The target is a putative 6-carboxy-5,6,7,8-tetrahydropterin synthase, or possibly one domain of it: MEIKIEKKYHFYAAHRNKEAGEKCGRIHGHTYNIKCIFKFNEMNNGVTMLFSDIDKIVEPIIKQYDHYFLLFRDDPLCELLELANEPYIELPFETSAENMAIWIYNQIKTKLPIIEIQLGETKTSKIIYNEERIKH

The starting design is a 74-residue minibinder: NEDEDEEAERLLEKAAELFKEAQAKLEEAGDEEAEEALEELAELLRALLHAYAFGTFDDVIRAFERFERFAKSQ

Predicted starting complex, target first:
Amino acid sequence: MEIKIEKKYHFYAAHRNKEAGEKCGRIHGHTYNIKCIFKFNEMNNGVTMLFSDIDKIVEPIIKQYDHYFLLFRDDPLCELLELANEPYIELPFETSAENMAIWIYNQIKTKLPIIEIQLGETKTSKIIYNEERIKH
Amino acid sequence: NEDEDEEAERLLEKAAELFKEAQAKLEEAGDEEAEEALEELAELLRALLHAYAFGTFDDVIRAFERFERFAKSQ
């Protein structure tokens, strides 16, 4: 038996990154739209996991980025934000959609049986990341 | 617009220079008025950074002009 649960989340953040082929160093903000797919192989009393219990685990992970500047640790803007006493999140990688999706996926994976994350910076485009799993 | 993005980044670099110059003067003075001025300088820099991240180029220009006027008055 295999049951999948879909949950959607969002956060708003400002970032910049050059790995997507962008030449402009300007920071910009947008809403990140996230879909998580979880796979459960068992039920307990007819329930895999309550939706609210999933949210209690995932929302703190997602909301840690909400309304922050997200910057690669080597970005020169980090100094400006420190001078301004503006809290920001320093990341060990350029903040591409791909890197953000993988980063968030791996944080959720430590606590929940996530099998896929989708992350969109617009309503028309999204990154889909999953791990291939071969069952024997 | 790439020309506007380049100018906005130049203004941020200038703001960092002005901040450090004003900060040095205010820290040397060290009195209560200097501490209040440093707080205002940081708030104006924060407004500039938010205009850059979330606003239009015109927002950046206005926020920079407010910051520059205050920084140079110190």

The target site combines a helical stretch (L77 to A84), strand residues including Y12, A14, R16 and R26, and loop residues such as F69 and E86. The binder faces it with helices 1 and 2. All structures and binding effects here are computed, and none is measured. Each trial mutates the binder and is compared with the reference, the best design so far.

Problem 1. How do A42I and R46F, both in helix 2, affect the starting design?

Solution. Predicted affinity falls. Binder A42 originally rests against target A84, while R46 hydrogen-bonds to the A84 backbone and forms a salt bridge with target E86. The variant cannot be placed reliably. Phenylalanine can make neither polar bond, a possible cause, but the mutations are not tested separately.

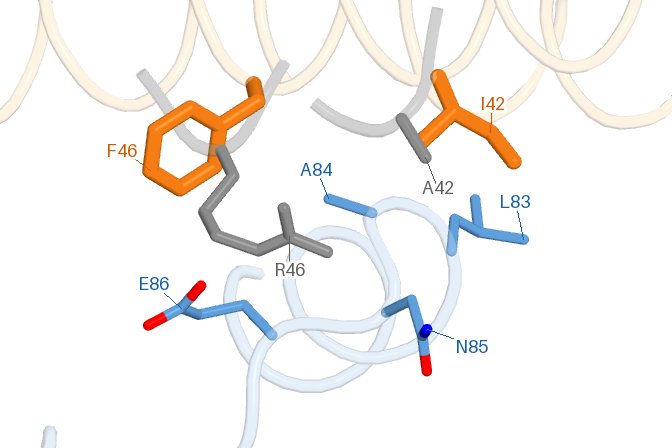
A42I and R46F near target A84 and E86, with old side chains gray, new ones orange and target residues blue. Each close-up shows one of several predicted models, with close polar atoms joined by dashes; a bond that most other predictions lack is treated as absent in the text.

Problem 2. What follows from A16G in helix 1 with H50F in helix 2?

Solution. The pair ranks higher and becomes the reference. Binder G16 only grazes target L80, which alanine touched. F50 gives up histidine's hydrogen bond to target E86, but still lies against that residue and also reaches target F69. The aromatic pairing may explain the gain, though neither mutation is isolated.

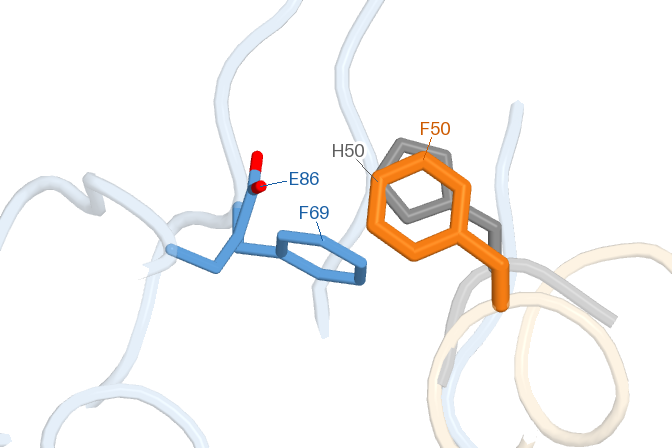
H50F beside target F69 and E86.

Problem 3. How does helix 1 respond to E9K with L12F?

Solution. The predicted loss is large. Binder E9 forms a salt bridge with target R16, and L12 skims target L77 and L80. The variant's placement is uncertain. Lysine could repel R16, and the larger ring could crowd the leucines.

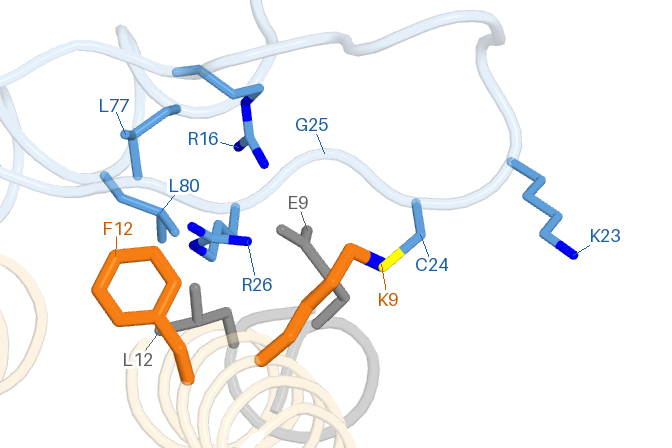
E9K and L12F with target R16, L77 and L80.

Problem 4. What does A42P do in helix 2?

Solution. Predicted affinity rises, and A42P joins the reference. Proline keeps alanine's contact with target A84, and binder E9 now touches target C24. Proline often disrupts helices, and these small contact changes do not clearly explain its benefit here.

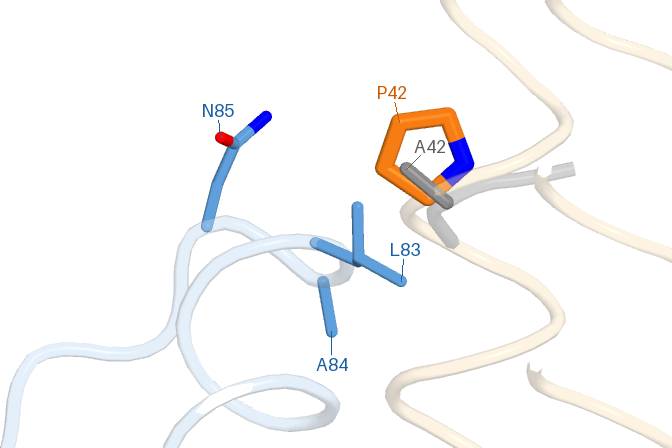
A42P next to target L83, A84 and N85.

Problem 5. Where does A53Y, in helix 2, rank?

Solution. It ranks lower. Binder A53 sits against target I27 and F69; tyrosine keeps both and adds target L77. Extra contact brings no benefit, perhaps because this space suits a small side chain.

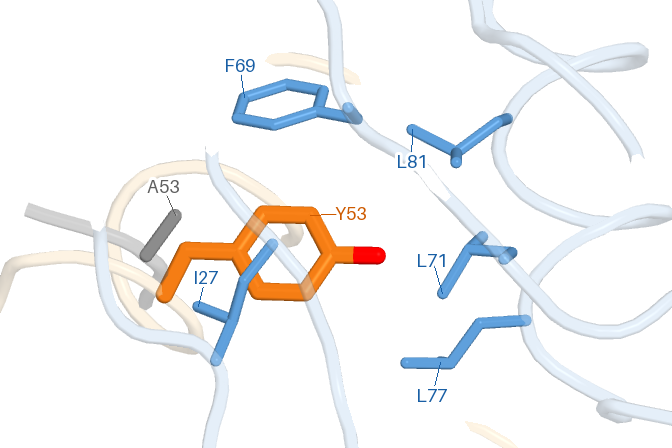
A53Y among target I27, F69 and L77.

Problem 6. What happens with E9Q in helix 1 and L49Y in helix 2?

Solution. Predicted affinity decreases sharply. In the reference, binder E9 pairs with target R16, and L49 nestles against target L80 and L81. No dependable binding arrangement emerges for the variant. Either the missing charge or a bulky, hydroxyl-bearing ring among the leucines could be responsible.

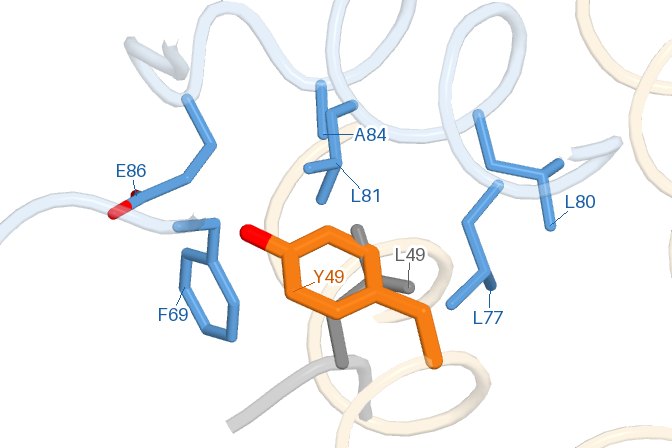
L49Y facing target L80 and L81.

Problem 7. What is the effect of F19I in helix 1?

Solution. Predicted affinity is essentially unchanged, and the reference stays. Isoleucine covers target L83 as phenylalanine does, while binder K20 picks up L83 and P42 touches target N85. Position 19 apparently does not need an aromatic ring.

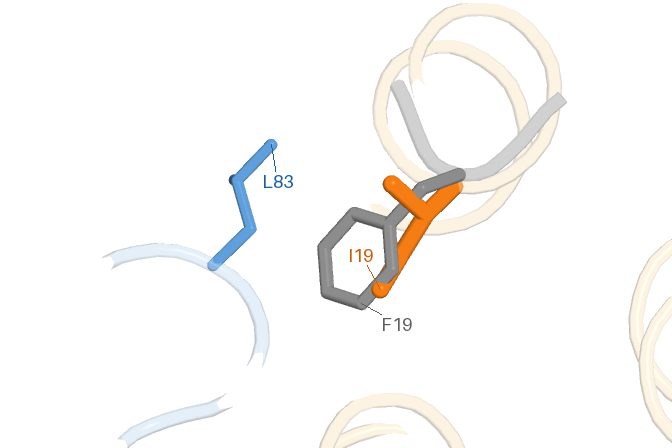
F19I against target L83.

Problem 8. How do E9R in helix 1 and R46L in helix 2 fare?

Solution. They rank far lower. Binder R9 still touches target C24, and L46 lies against target A84 and E86, but the salt bridges to target R16 and E86 are gone. Binder F50 also loses E86. Nonpolar contact seems a poor substitute for matched charges, though the cost cannot be divided between the mutations.

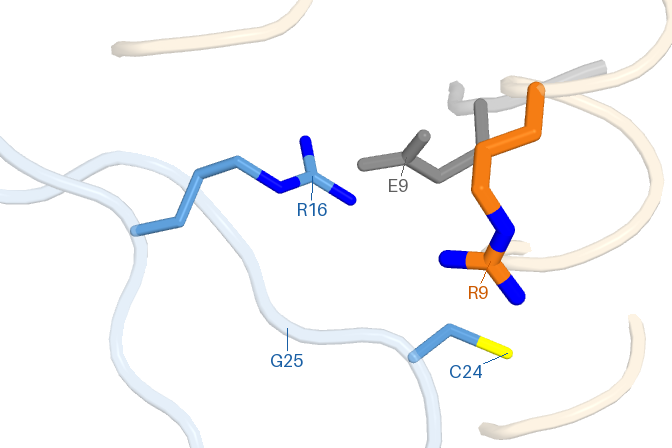
E9R near target R16 and C24.

Problem 9. What comes of F19A and K20S in helix 1?

Solution. A large predicted loss results. Binder A19 hardly reaches target L83, and S20 gives up lysine's salt bridge to target E79. A new contact between binder P42 and target N85 does not compensate. Both side chains shrink, so either could account for the loss.

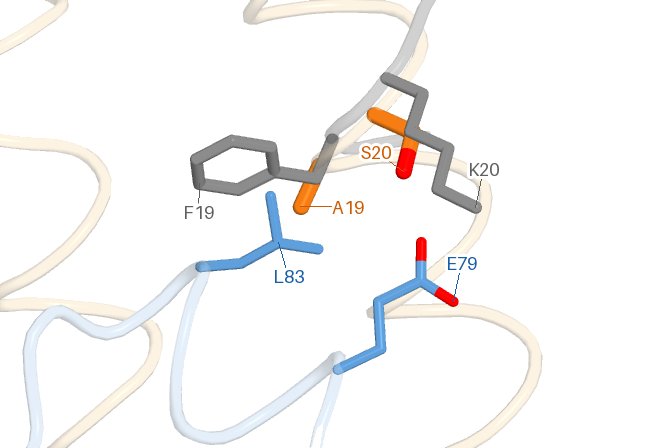
F19A and K20S opposite target E79 and L83.

Problem 10. How does E9P in helix 1 combine with F50S in helix 2?

Solution. Predicted affinity decreases. Binder P9 retains target C24 but cannot bridge to R16, and S50 loses phenylalanine's hold on target F69 and E86. Elsewhere, binder F54 leaves target A14, while R46 regains its hydrogen bond to the target A84 backbone. The lost charge and lost ring are both plausible causes.

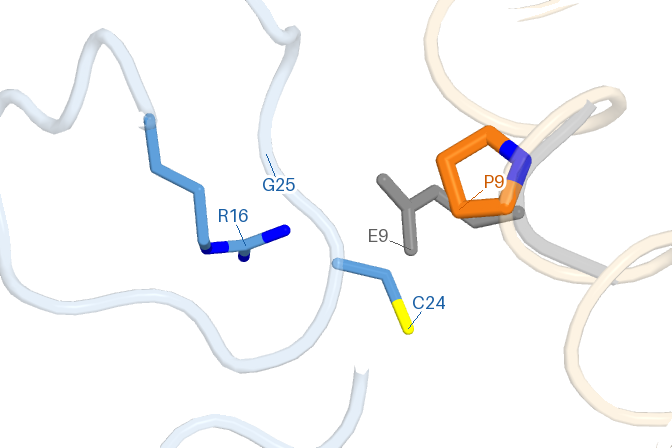
E9P beside target R16 and C24.

Problem 11. What do Y52P and F54Y do near the end of helix 2?

Solution. The variant ranks lower. Binder Y52 hydrogen-bonds to target R16 and R26 and touches I27 and L77, whereas proline merely brushes R26 and I27. Y54 lacks phenylalanine's contacts with target A14 and F69, and binder A53 also loses F69. Binder E9 gains a salt bridge to target K18, but the helix end appears loosened, perhaps by proline's backbone constraint or the added hydroxyl.

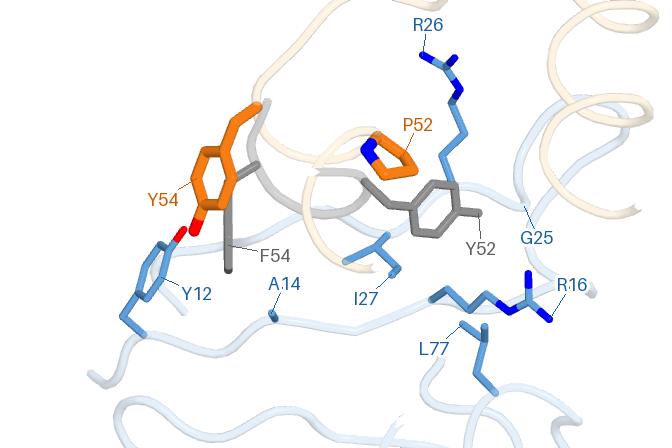
Y52P and F54Y with target A14, R16, R26 and I27.

Problem 12. What is the result of L49W with F50V in helix 2?

Solution. Predicted affinity falls steeply. Binder L49 and F50 cover target L80, L81, F69 and E86 between them, but the variant has no reliable modelled position. Tryptophan may be too large, as tyrosine may be at 49, and valine may be too short to reach F69.

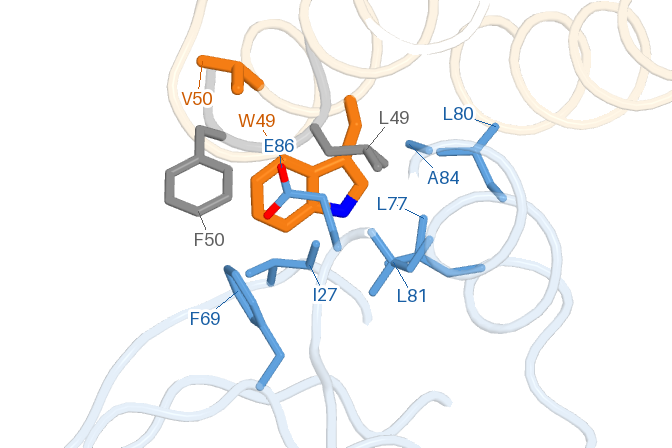
L49W and F50V facing target F69, L80, L81 and E86.

Problem 13. How do L45V and R46K in helix 2 compare with the reference?

Solution. They rank much lower. Binder L45 lies on target L83 and A84, with R46 bridging to target E86; after mutation, the complex is uncertain. Lysine keeps the positive charge, so charge alone does not preserve this interface. Valine's shorter reach or the loss of arginine's geometry may matter.

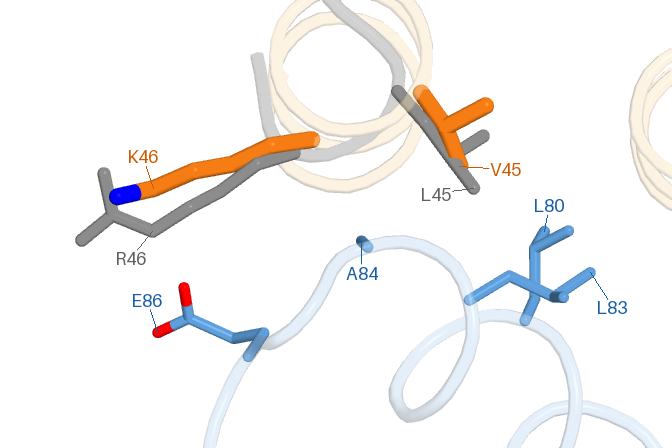
L45V and R46K near target L83, A84 and E86.

Problem 14. What about L45H and R46S at the same positions?

Solution. The predicted loss is large, and the variant cannot be positioned with confidence. Histidine brings polarity to the spot facing target L83 and A84, and serine cannot form a salt bridge with target E86. The two effects remain unseparated.

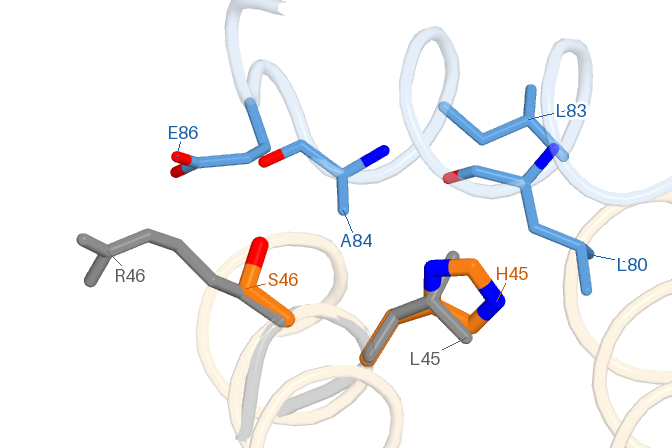
L45H and R46S laid onto the reference's pose, near target L83, A84 and E86.

Problem 15. What do L49I and Y52V bring to helix 2?

Solution. Predicted affinity increases greatly, and both enter the reference. Binder I49 keeps target L80 and L81 and adds F69 and L77. V52 sheds tyrosine's hydrogen bonds and only grazes target I27. Binder F54 gains target G29, while A53 leaves I27. Removing the large ring may let isoleucine settle into the hydrophobic patch, but the credit belongs to the pair.

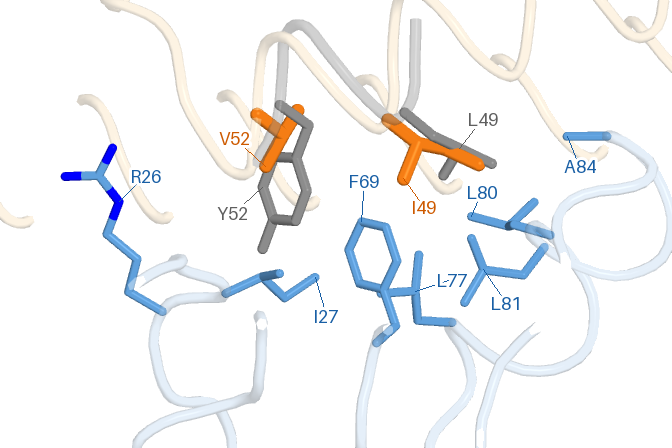
L49I and Y52V among target I27, F69, L77, L80 and L81.

Problem 16. What does I49T do in helix 2?

Solution. It ranks far lower. Of isoleucine's partners, target F69, L77, L80 and L81, threonine retains only L81. Both side chains are beta-branched, so this lone mutation suggests that nonpolar bulk matters here.

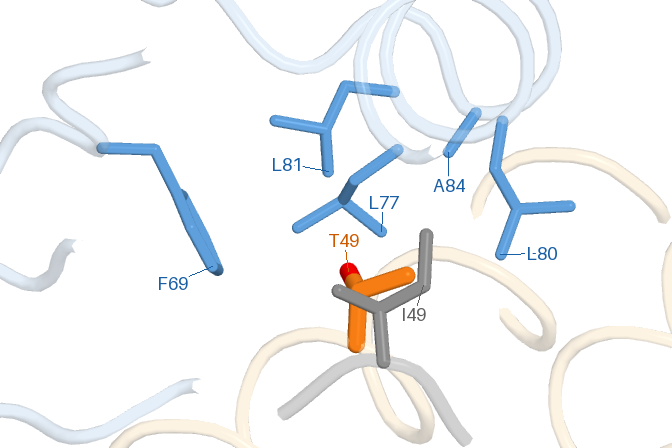
I49T facing target F69, L77, L80 and L81.

Problem 17. How do D5E in helix 1 and A53L in helix 2 fare?

Solution. Predicted affinity falls sharply. Binder E5 preserves the salt bridge to target R26. L53 keeps target F69 and adds I27, but loses alanine's backbone hydrogen bond with target G29. Binder I49 loses target F69 and L77, and F54 loses target A14. Together with A53Y, this points to crowding at 53, although D5E may contribute.

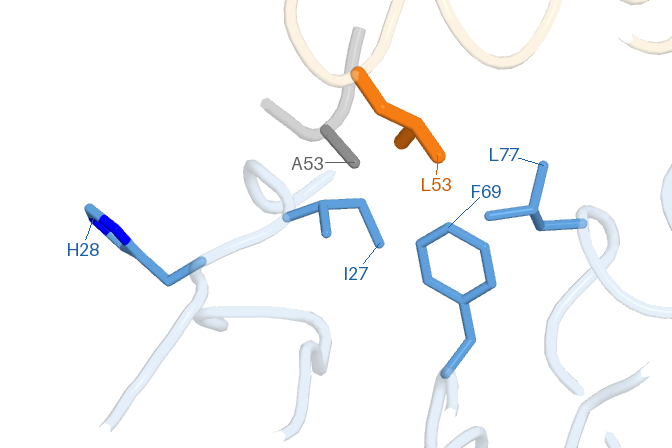
A53L beside target I27 and F69.

Problem 18. What follows from D5Q with K20G in helix 1?

Solution. The ranking is about level, so the reference stays. Binder Q5 still touches target R26 without a salt bridge, and G20 loses the bridge to target E79. Both bridges seem dispensable, which makes F19A the likelier cause of the loss in trial 9.

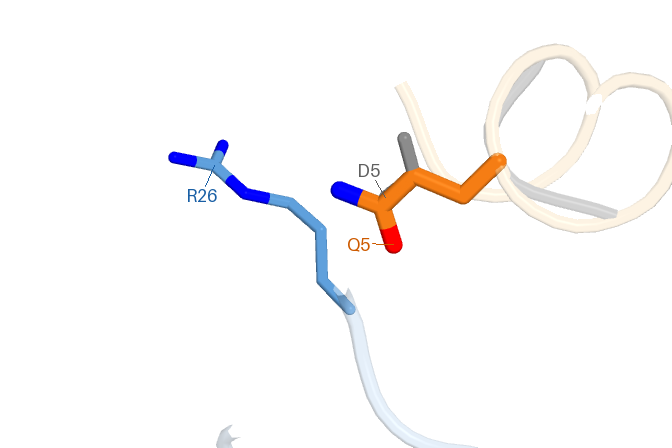
D5Q beside target R26.

The best design comes from trial 15 and carries A16G, A42P, L49I, H50F and Y52V. It ranks far higher than the start, with a confidently predicted interface.

Its sequence is: NEDEDEEAERLLEKAGELFKEAQAKLEEAGDEEAEEALEELPELLRALIFAVAFGTFDDVIRAFERFERFAKSQ

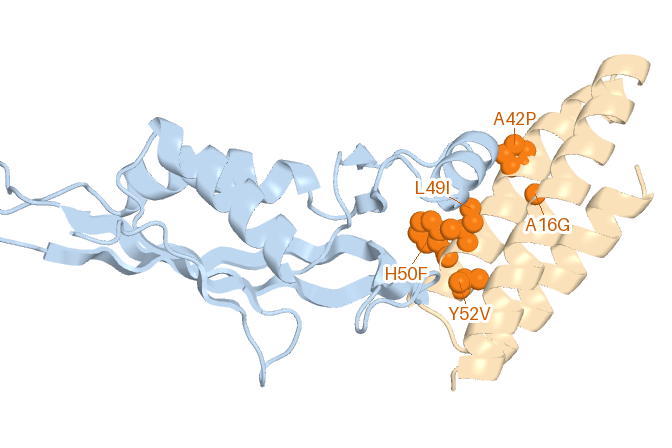
The final complex, with the target pale blue, the binder pale orange and the mutated side chains as orange spheres.

The predictions favor a binder whose helix 2 fits closely against the target's hydrophobic surface. Binder position 49 is central and suits isoleucine, which spans target F69, L77, L80 and L81. Proline at 42 and alanine at 53 are each supported by single mutations. The best design also places L45 on target L83 and A84, F50 on F69, and F54 on Y12, A14 and G29, with valine at 52. On helix 1, phenylalanine or isoleucine at 19 covers target L83.

Among charges, the predictions favor keeping binder E9 opposite target R16 and binder R46 opposite target E86, though every replacement came with another mutation. The bridges from binder D5 and K20 appear less important. They argue against bulk at 53 and threonine at 49 and, from paired mutations only, against large aromatics at 49 and small side chains at 19 or 50.